The target is the bacterial UPF0235 protein HRbin37_00470: MPDPAEYFITKVIVQPKSTRDEIAGYENETLRVRVTSPPQQGKANERLREVIAREFKIPKSQVKILKGEKTRIKKILIQGITEDLFKSYIAKIAK

The starting binder is a nanobody: DVQLVESGGGLVQPGGSLRLSCAASESIFLDKYAAWYRQGPGEQRELVAVIDSDGDTFYADSVKGRFTISRDNAKNMVYLLMSNLRPEDTAVYYCNRSRKAPWGQGTQVTVSS

Predicted complex (target, then binder):
């Protein structure tokens, strides 16, 4: 069980109206995420949270948007994972 | 090794305010983030607030709108301003400025009539 006191914060660049929902990469401490939803911020934000939650196998409620709710460049907090766990998932996805 | 010293706790009435302080024994900041946690009697430690190096903040739902985390890099200090305190805020409060540092002793906050 992830420790709810653990957290990781990262920047995210969101690309809406993509052909698929995916984490496209991680570079310069910034996560690139493609979502299929339309660009309306509420829908893209919810799809972003769903994609992150699915990929890291955590509840969607543990993915919080800290900044940039109305922009493509966002900062998120992910509860229940360490930086090491995050990097491990990223290495598997980026292959 | 960095040692963390929490202070500013005490006994307050419901609706009262306190400002907690977190001092580090060394000036080197090892993580980009600083956080406050709390642990009530018989409970698990929970994350209360986070501030990152850009000043962006996170608050647990239970304290949002009542608590404010801040930092003063020149003084190497992190603060938690607690307003409109309630009995359920009673806990030992801990700061954490590096995930690798040991927990400090904490500072007791007791909210009671």
């Amino acid at each position: 069980m992830p420790d709810p006191a653990e957290y990781f914060i990262t920047k995210v660049i969101v690309q809406p109206k993509s052909t698929r929902d995916e984490i496209a990469g991680y570079e310069n401490e910034t996560l690139r995420v493609r979502v299929t939803s339309p660009p309306q911020q509420g829908k893209a934000n919810e799809r972003l949270r769903e994609v992150i939650a699915r990929e890291f196998k955590i509840p969607k409620s543990q993915v919080k948007i800290l900044k940039g709710e109305k922009t493509r460049i966002k900062k998120i907090l992910i509860q229940g994972i360490t930086e090491d766990l995050f990097k491990s998932y990223i290495a598997k996805i980026a292959k | 090794d960095v040692q963390l010293v929490e202070s500013g706790g005490g006994l307050v009435q419901p609706g009262g305010s306190l400002r907690l302080s977190c001092a580090a024994s060394e000036s080197i900041f090892l993580d980009k983030y600083a956080a406050w946690y709390r642990q009530g009697p018989g409970e698990q430690r929970e994350l209360v607030a986070v501030i990152d190096s850009d000043g962006d903040t996170f608050y647990a739902d239970s304290v949002k709108g009542r608590f404010t985390i801040s930092r003063d890099n020149a003084k190497n200090m992190v603060y938690l301003l607690m307003s409109n305190l309630r009995p359920e805020d009673t806990a030992v409060y801990y700061c954490n400025r590096s995930r690798k540092a040991p927990w400090g002793q904490g500072t007791q906050v007791t909210v009671s009539s």

We number each chain sequentially, without an antibody numbering scheme. All the structures and binding effects here come from computation, with none measured at the bench.

The site lies mostly on the target's strands. Target Y7, I9, L66 and L77 offer hydrophobic surface, while K64, K67 and K75 supply positive charge. The nanobody meets them with its CDR loops and some framework. Each round mutates the best design so far, which we call the parent.

## Round 1

We begin with F58W/R99W, and predicted binding is reduced. In the parent, F58 in CDR2 rests against target K64, L66, L77 and Q79, while R99 in CDR3 hydrogen-bonds to the backbone of target Y7. The tryptophans may be hard to accommodate, but no reliable complex emerges to show us. We keep the parent.

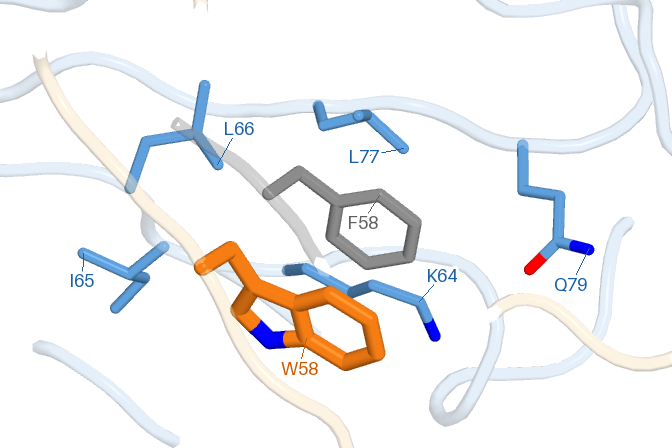
F58W beside target K64, I65, L66, L77 and Q79, with the old side chain gray, the new one orange and target residues blue. Only one of the repeated predictions is pictured each time, with dashes for its possible hydrogen bonds; only those that persist from model to model count as bonds in the text.

## Round 2

With Y33T/Y59D, predicted affinity rises, and we have a new parent. In CDR1, Y33 lay against target Y7 and I9 and hydrogen-bonded to the I9 backbone. Threonine keeps only the Y7 contact, while binder S98 gains a hydrogen bond to Y7. Position 59 makes no consistent contact before or after. A smaller residue at 33 may let Y7 settle better, though neither mutation is tested alone.

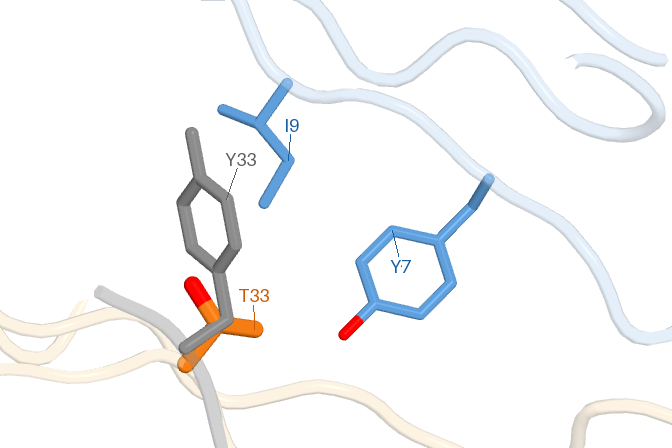
Y33T with target Y7 and I9.

## Round 3

V50A/D54Q/F58S/S98M is predicted to be severely damaging, so we discard it. The parent's V50 covers target Y7 and L77, D54 pairs with target K75, F58 lies over the neighboring strand surface, and S98 bonds to Y7. The variant cannot be placed reliably. Giving up hydrophobic surface, charge and a hydrogen bond together may be too much.

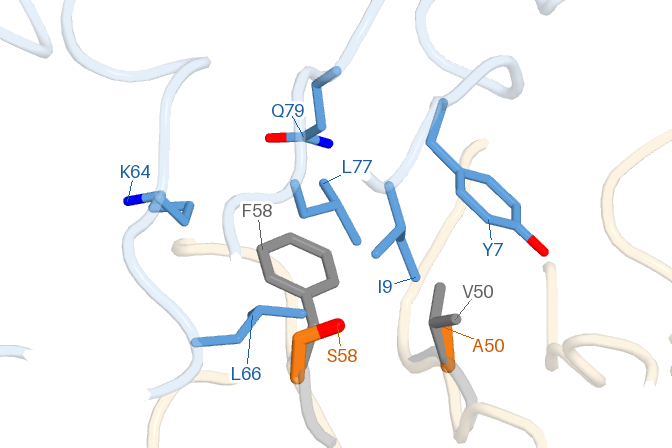
F58S and V50A overlaid on the parent's pose, near target Y7, I9, K64, L66, L77 and Q79.

## Round 4

Predicted binding is improved by T57I/R99N, and both are carried forward. By now R99 forms salt bridges with target D3 and E6. Asparagine trades these for a hydrogen bond to E6, still lying against target A5 and E6. Position 57 only grazes target L66 either way. The binder also loses its V50 contact with L77 and its S98 bond to Y7, so the contacts don't explain the gain.

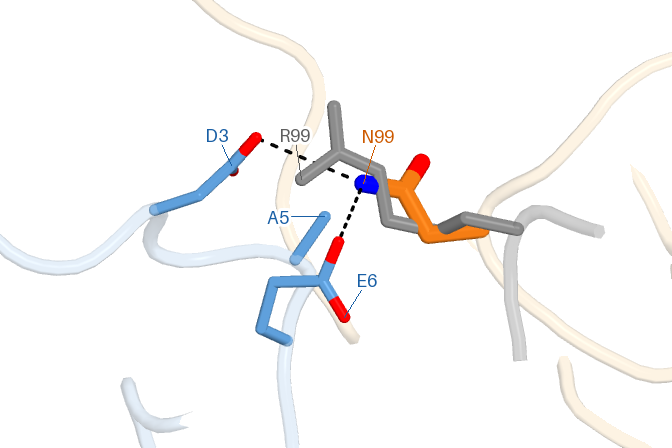
R99N with target D3, A5 and E6.

## Round 5

Next comes T33I/D56G, and predicted affinity falls. Isoleucine only brushes target Y7 and I9, where threonine sat against Y7. Glycine gives up D56's packing on target K67 and K75 and its salt bridge to K75. New contacts from binder V50 to L77 and D54 to K67 apparently don't compensate, and the parent stays.

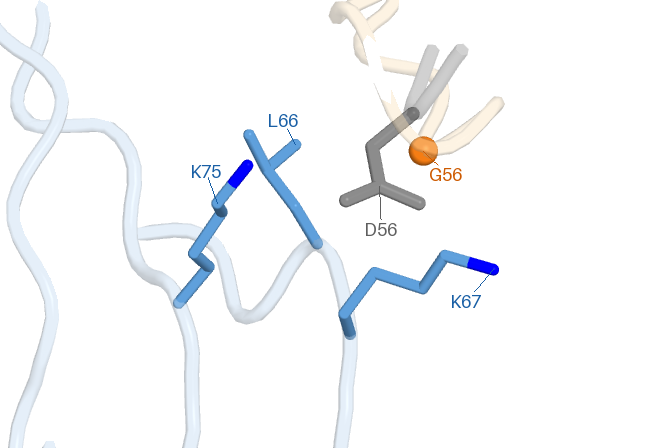
D56G with target L66, K67 and K75.

## Round 6

L30H/D56S is predicted to be neutral, and we don't adopt it. Position 30 has no lasting contact as either residue. S56 leaves the target's lysines for its L66, while binder D54 picks up a salt bridge to K67. That suggests the charge at 56 is dispensable when neighboring aspartates serve the lysines.

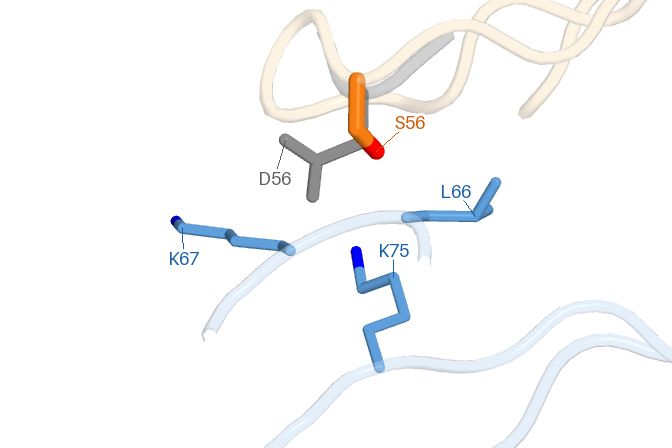
D56S with target L66, K67 and K75.

## Round 7

For D54Q/F58V, predicted binding is reduced, leaving the parent in place. Neutral glutamine loses the salt bridge and scarcely reaches target K75. Valine still meets target K64, L66 and L77 but misses Q79. Binder V50 gains contact with L77, and D56 with L66. The lost charge is a plausible cost, although we can't separate it from the lost ring.

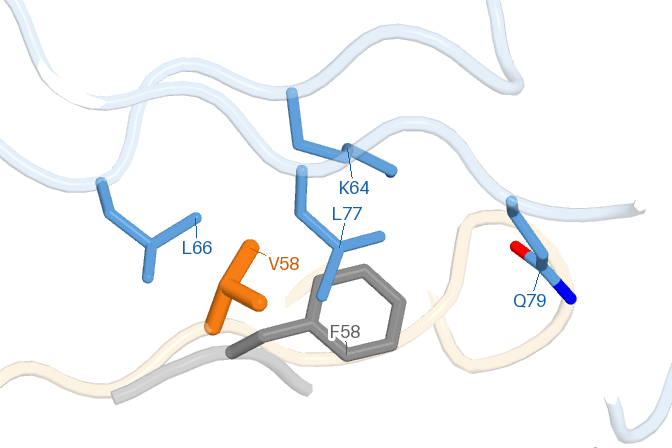
F58V with target K64, L66, L77 and Q79.

## Round 8

A35Y/V50M is predicted to be strongly deleterious and is dropped. Both positions face target Y7, which A35 skims and V50 presses against. Enlarging both probably crowds that ring, but the model finds no dependable arrangement to confirm this.

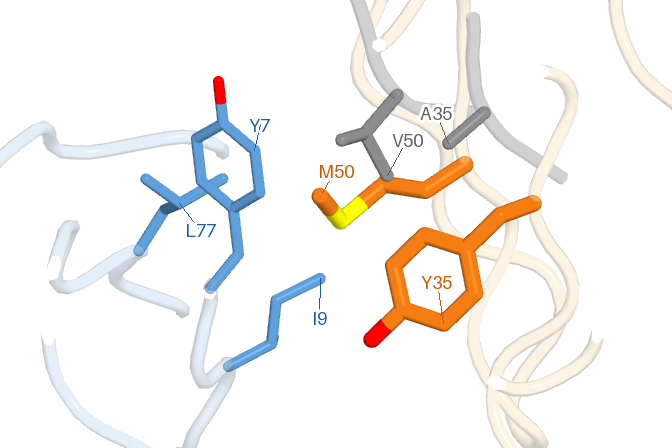
V50M and A35Y with target Y7, I9 and L77.

## Round 9

With D52N/D56R, predicted affinity falls sharply, and the parent stands. Both aspartates formed salt bridges to target K75. One is now neutral and the other positive, so repulsion from the target's lysines is a reasonable inference, though no convincing complex is available to inspect.

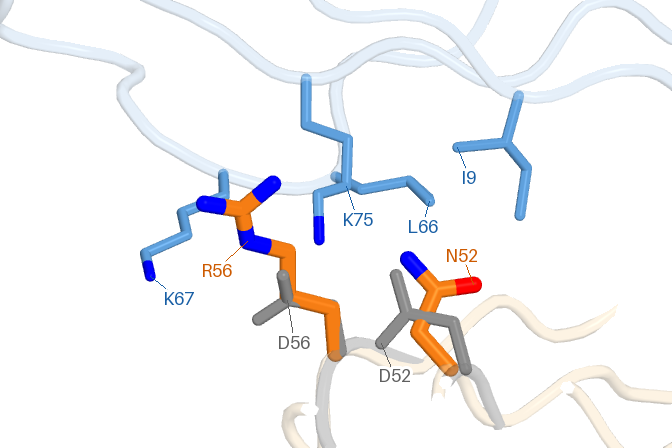
D56R and D52N overlaid on the parent's pose, near target I9, L66, K67 and K75.

## Round 10

F29L/L30H/F58A/D59Y is predicted to be damaging, so none of it is kept. Positions 29 and 30 still make no regular contact. Alanine only skims target K64, L66 and L77, which F58 covered. Y59 just reaches K64, where D59 had no stable partner, and binder V50 regains L77. Packing at 58 is thinner, but with four mutations we can't assign the cost.

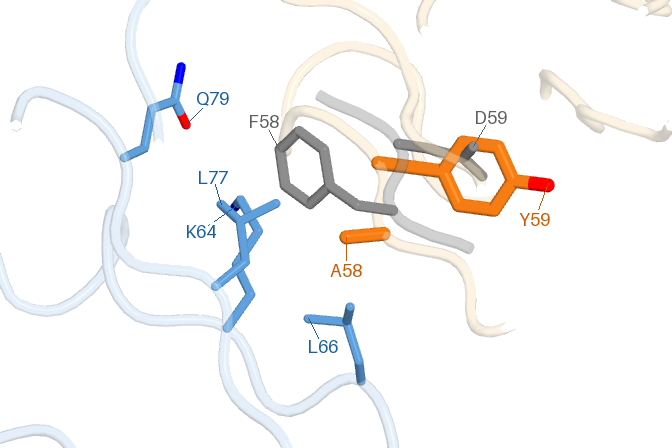
F58A and D59Y with target K64, L66, L77 and Q79.

## Round 11

Predicted binding is greatly reduced by V50A/D52N/I57D/F58Y, which we set aside. It shrinks the side chain on target Y7, neutralizes a partner of target K75, puts a charge near target L66 and adds a hydroxyl to the ring at 58. The binder's placement is uncertain. V50A and D52N each appeared in an earlier steep drop, making them suspects.

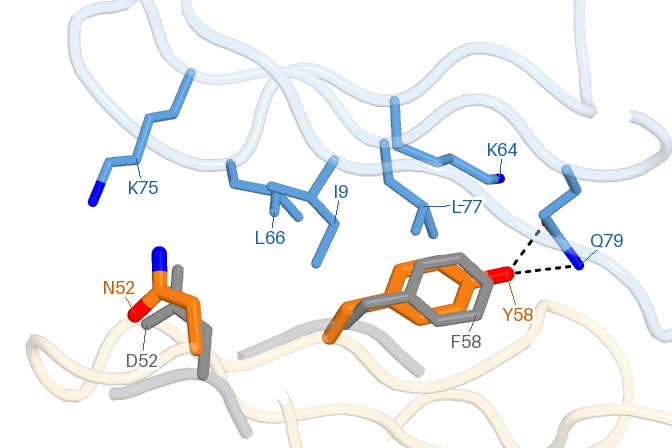
F58Y and D52N with target I9, K64, L66, K75, L77 and Q79.

## Round 12

A35P/D56S/I57G/F58A is predicted to be advantageous and becomes the parent. Proline packs against target Y7, which alanine hardly reached. S56 moves from the target's lysines to L66, G57 still only grazes L66, and A58 lightly touches K64, L66 and L77. Binder T33 now hydrogen-bonds to Y7, and V50 extends to target I9 and L77. Binder D61 loses a salt bridge to K64, and N99 its packing on E6.

Notice that D56S was part of a neutral round and F58A part of a losing one. Context seems to matter: together, these smaller CDR2 residues may let V50 sit closer to the target.

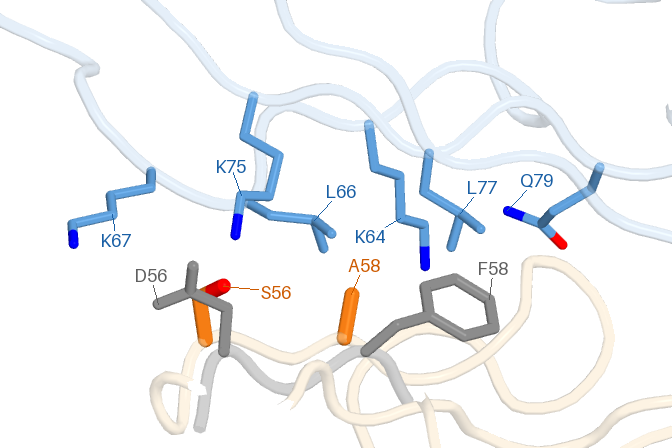
F58A and D56S with target K64, L66, K67, K75, L77 and Q79.

## Round 13

D52S/S56L sends predicted affinity steeply down, and we keep the parent. Serine loses the salt bridge to target K75, while leucine touches K67 as well as L66. The binder also loses its T33 bond to Y7, V50 contact with I9 and D54 salt bridge to K67. Every variant lacking D52 has fared very poorly, suggesting an anchoring role, though it never changes alone.

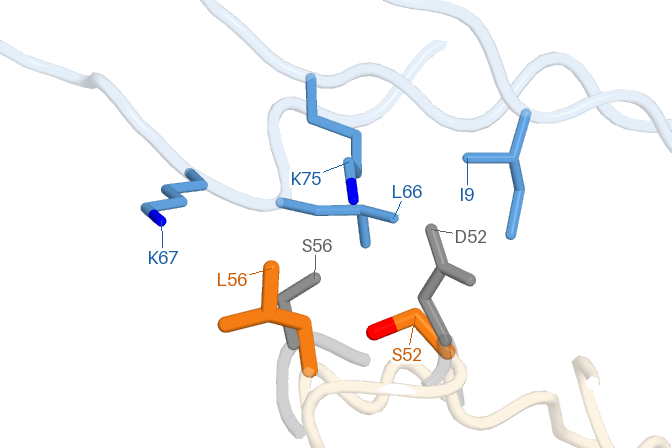
S56L and D52S with target I9, L66, K67 and K75.

## Round 14

S56T/G57L is predicted to be deleterious and goes no further. Threonine adds target K67 and K75 to its L66 contact, and binder A58 settles on L66, yet L57 hardly touches the target. Meanwhile T33 loses its bond to Y7, and V50 loses I9 and L77. Added bulk may hold the binder's center away.

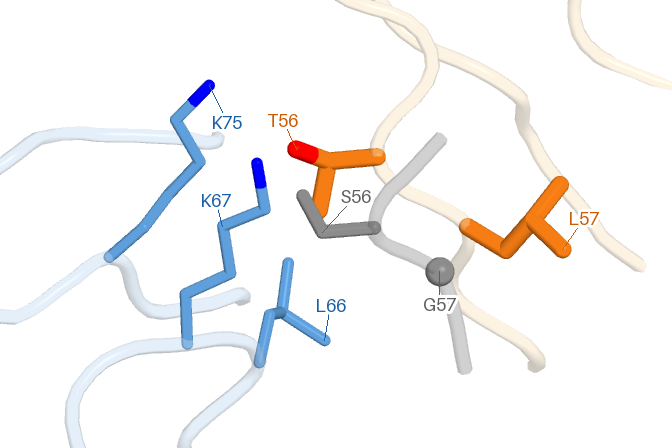
S56T and G57L with target L66, K67 and K75.

## Round 15

Under P35N/V50I/S56T/D59A, predicted binding is heavily reduced, so the parent remains. N35 leaves target Y7, I50 keeps Y7 and I9 but loses L77, and alanine gives up the salt bridge and backbone hydrogen bond that D59 now makes with target K64. The binder shifts, losing its T33 bond to Y7 and framework contacts with target P4 and A5. T56 gains a hydrogen bond to K75, A58 meets L66 and L77, and D61 pairs with K64, apparently to little avail.

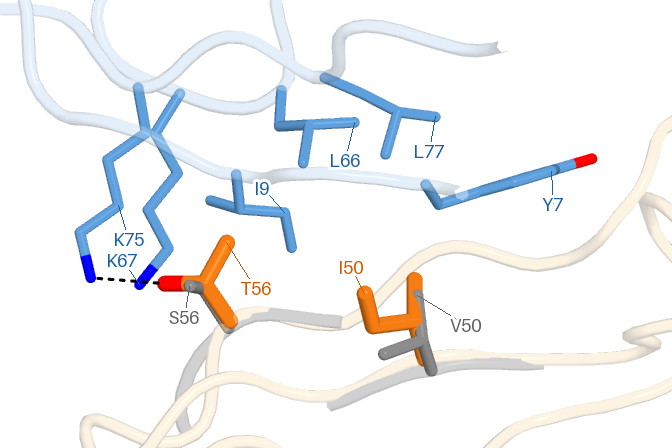
S56T and V50I with the two binders superimposed, near target Y7, I9, L66, K67, K75 and L77.

## Round 16

With V50I/G57T, predicted affinity falls, and we decline both. Isoleucine keeps target Y7 but swaps I9 and L77 for L66, which position 57 still only brushes. Binder L47 gains target Q79, but T33's bond to Y7, D59's salt bridge to K64 and D61's bond to Q79 disappear. Even modest growth here seems to disturb the fit.

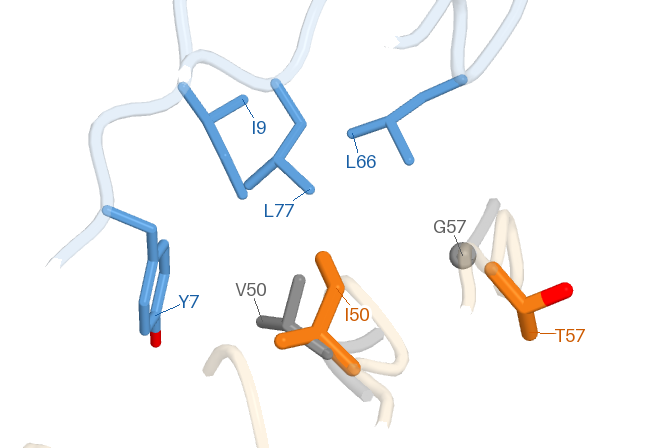
V50I and G57T with target Y7, I9, L66 and L77.

## What the target asks for

The best design comes from round 12 and carries Y33T/A35P/D56S/T57G/F58A/Y59D/R99N. Its predicted binding is far better than the start's, with moderate confidence in the interface.

Here is its sequence: DVQLVESGGGLVQPGGSLRLSCAASESIFLDKTAPWYRQGPGEQRELVAVIDSDGSGADADSVKGRFTISRDNAKNMVYLLMSNLRPEDTAVYYCNRSNKAPWGQGTQVTVSS

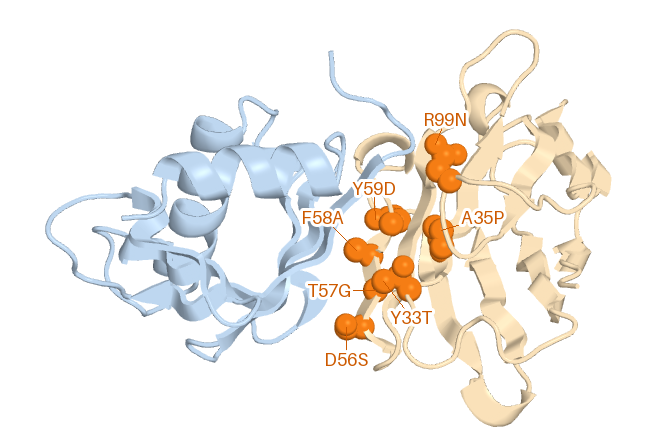
The final complex, with the target pale blue, the binder pale orange and side chains that differ from the start as orange spheres.

The predictions favor compact side chains around target Y7: T33 to hydrogen-bond, P35 to pack, and V50 to span Y7, I9 and L77. They favor acids facing the target's lysines, with D52 on K75, D54 on K67 and K75, and D59 on K64. Near target L66, they favor small residues at 56 through 58, taken together. Binder Y37, Q44, E46, L47 and N99 cover the edge at target P4 and A5, while D61 bonds to target S61 and Q79.

They argue against resizing V50, neutralizing D52 or D54, bringing positive charge toward the lysines, and crowding Y7 or rebuilding bulk at 56 and 57. Because mutations always came in groups, each of these preferences remains an inference.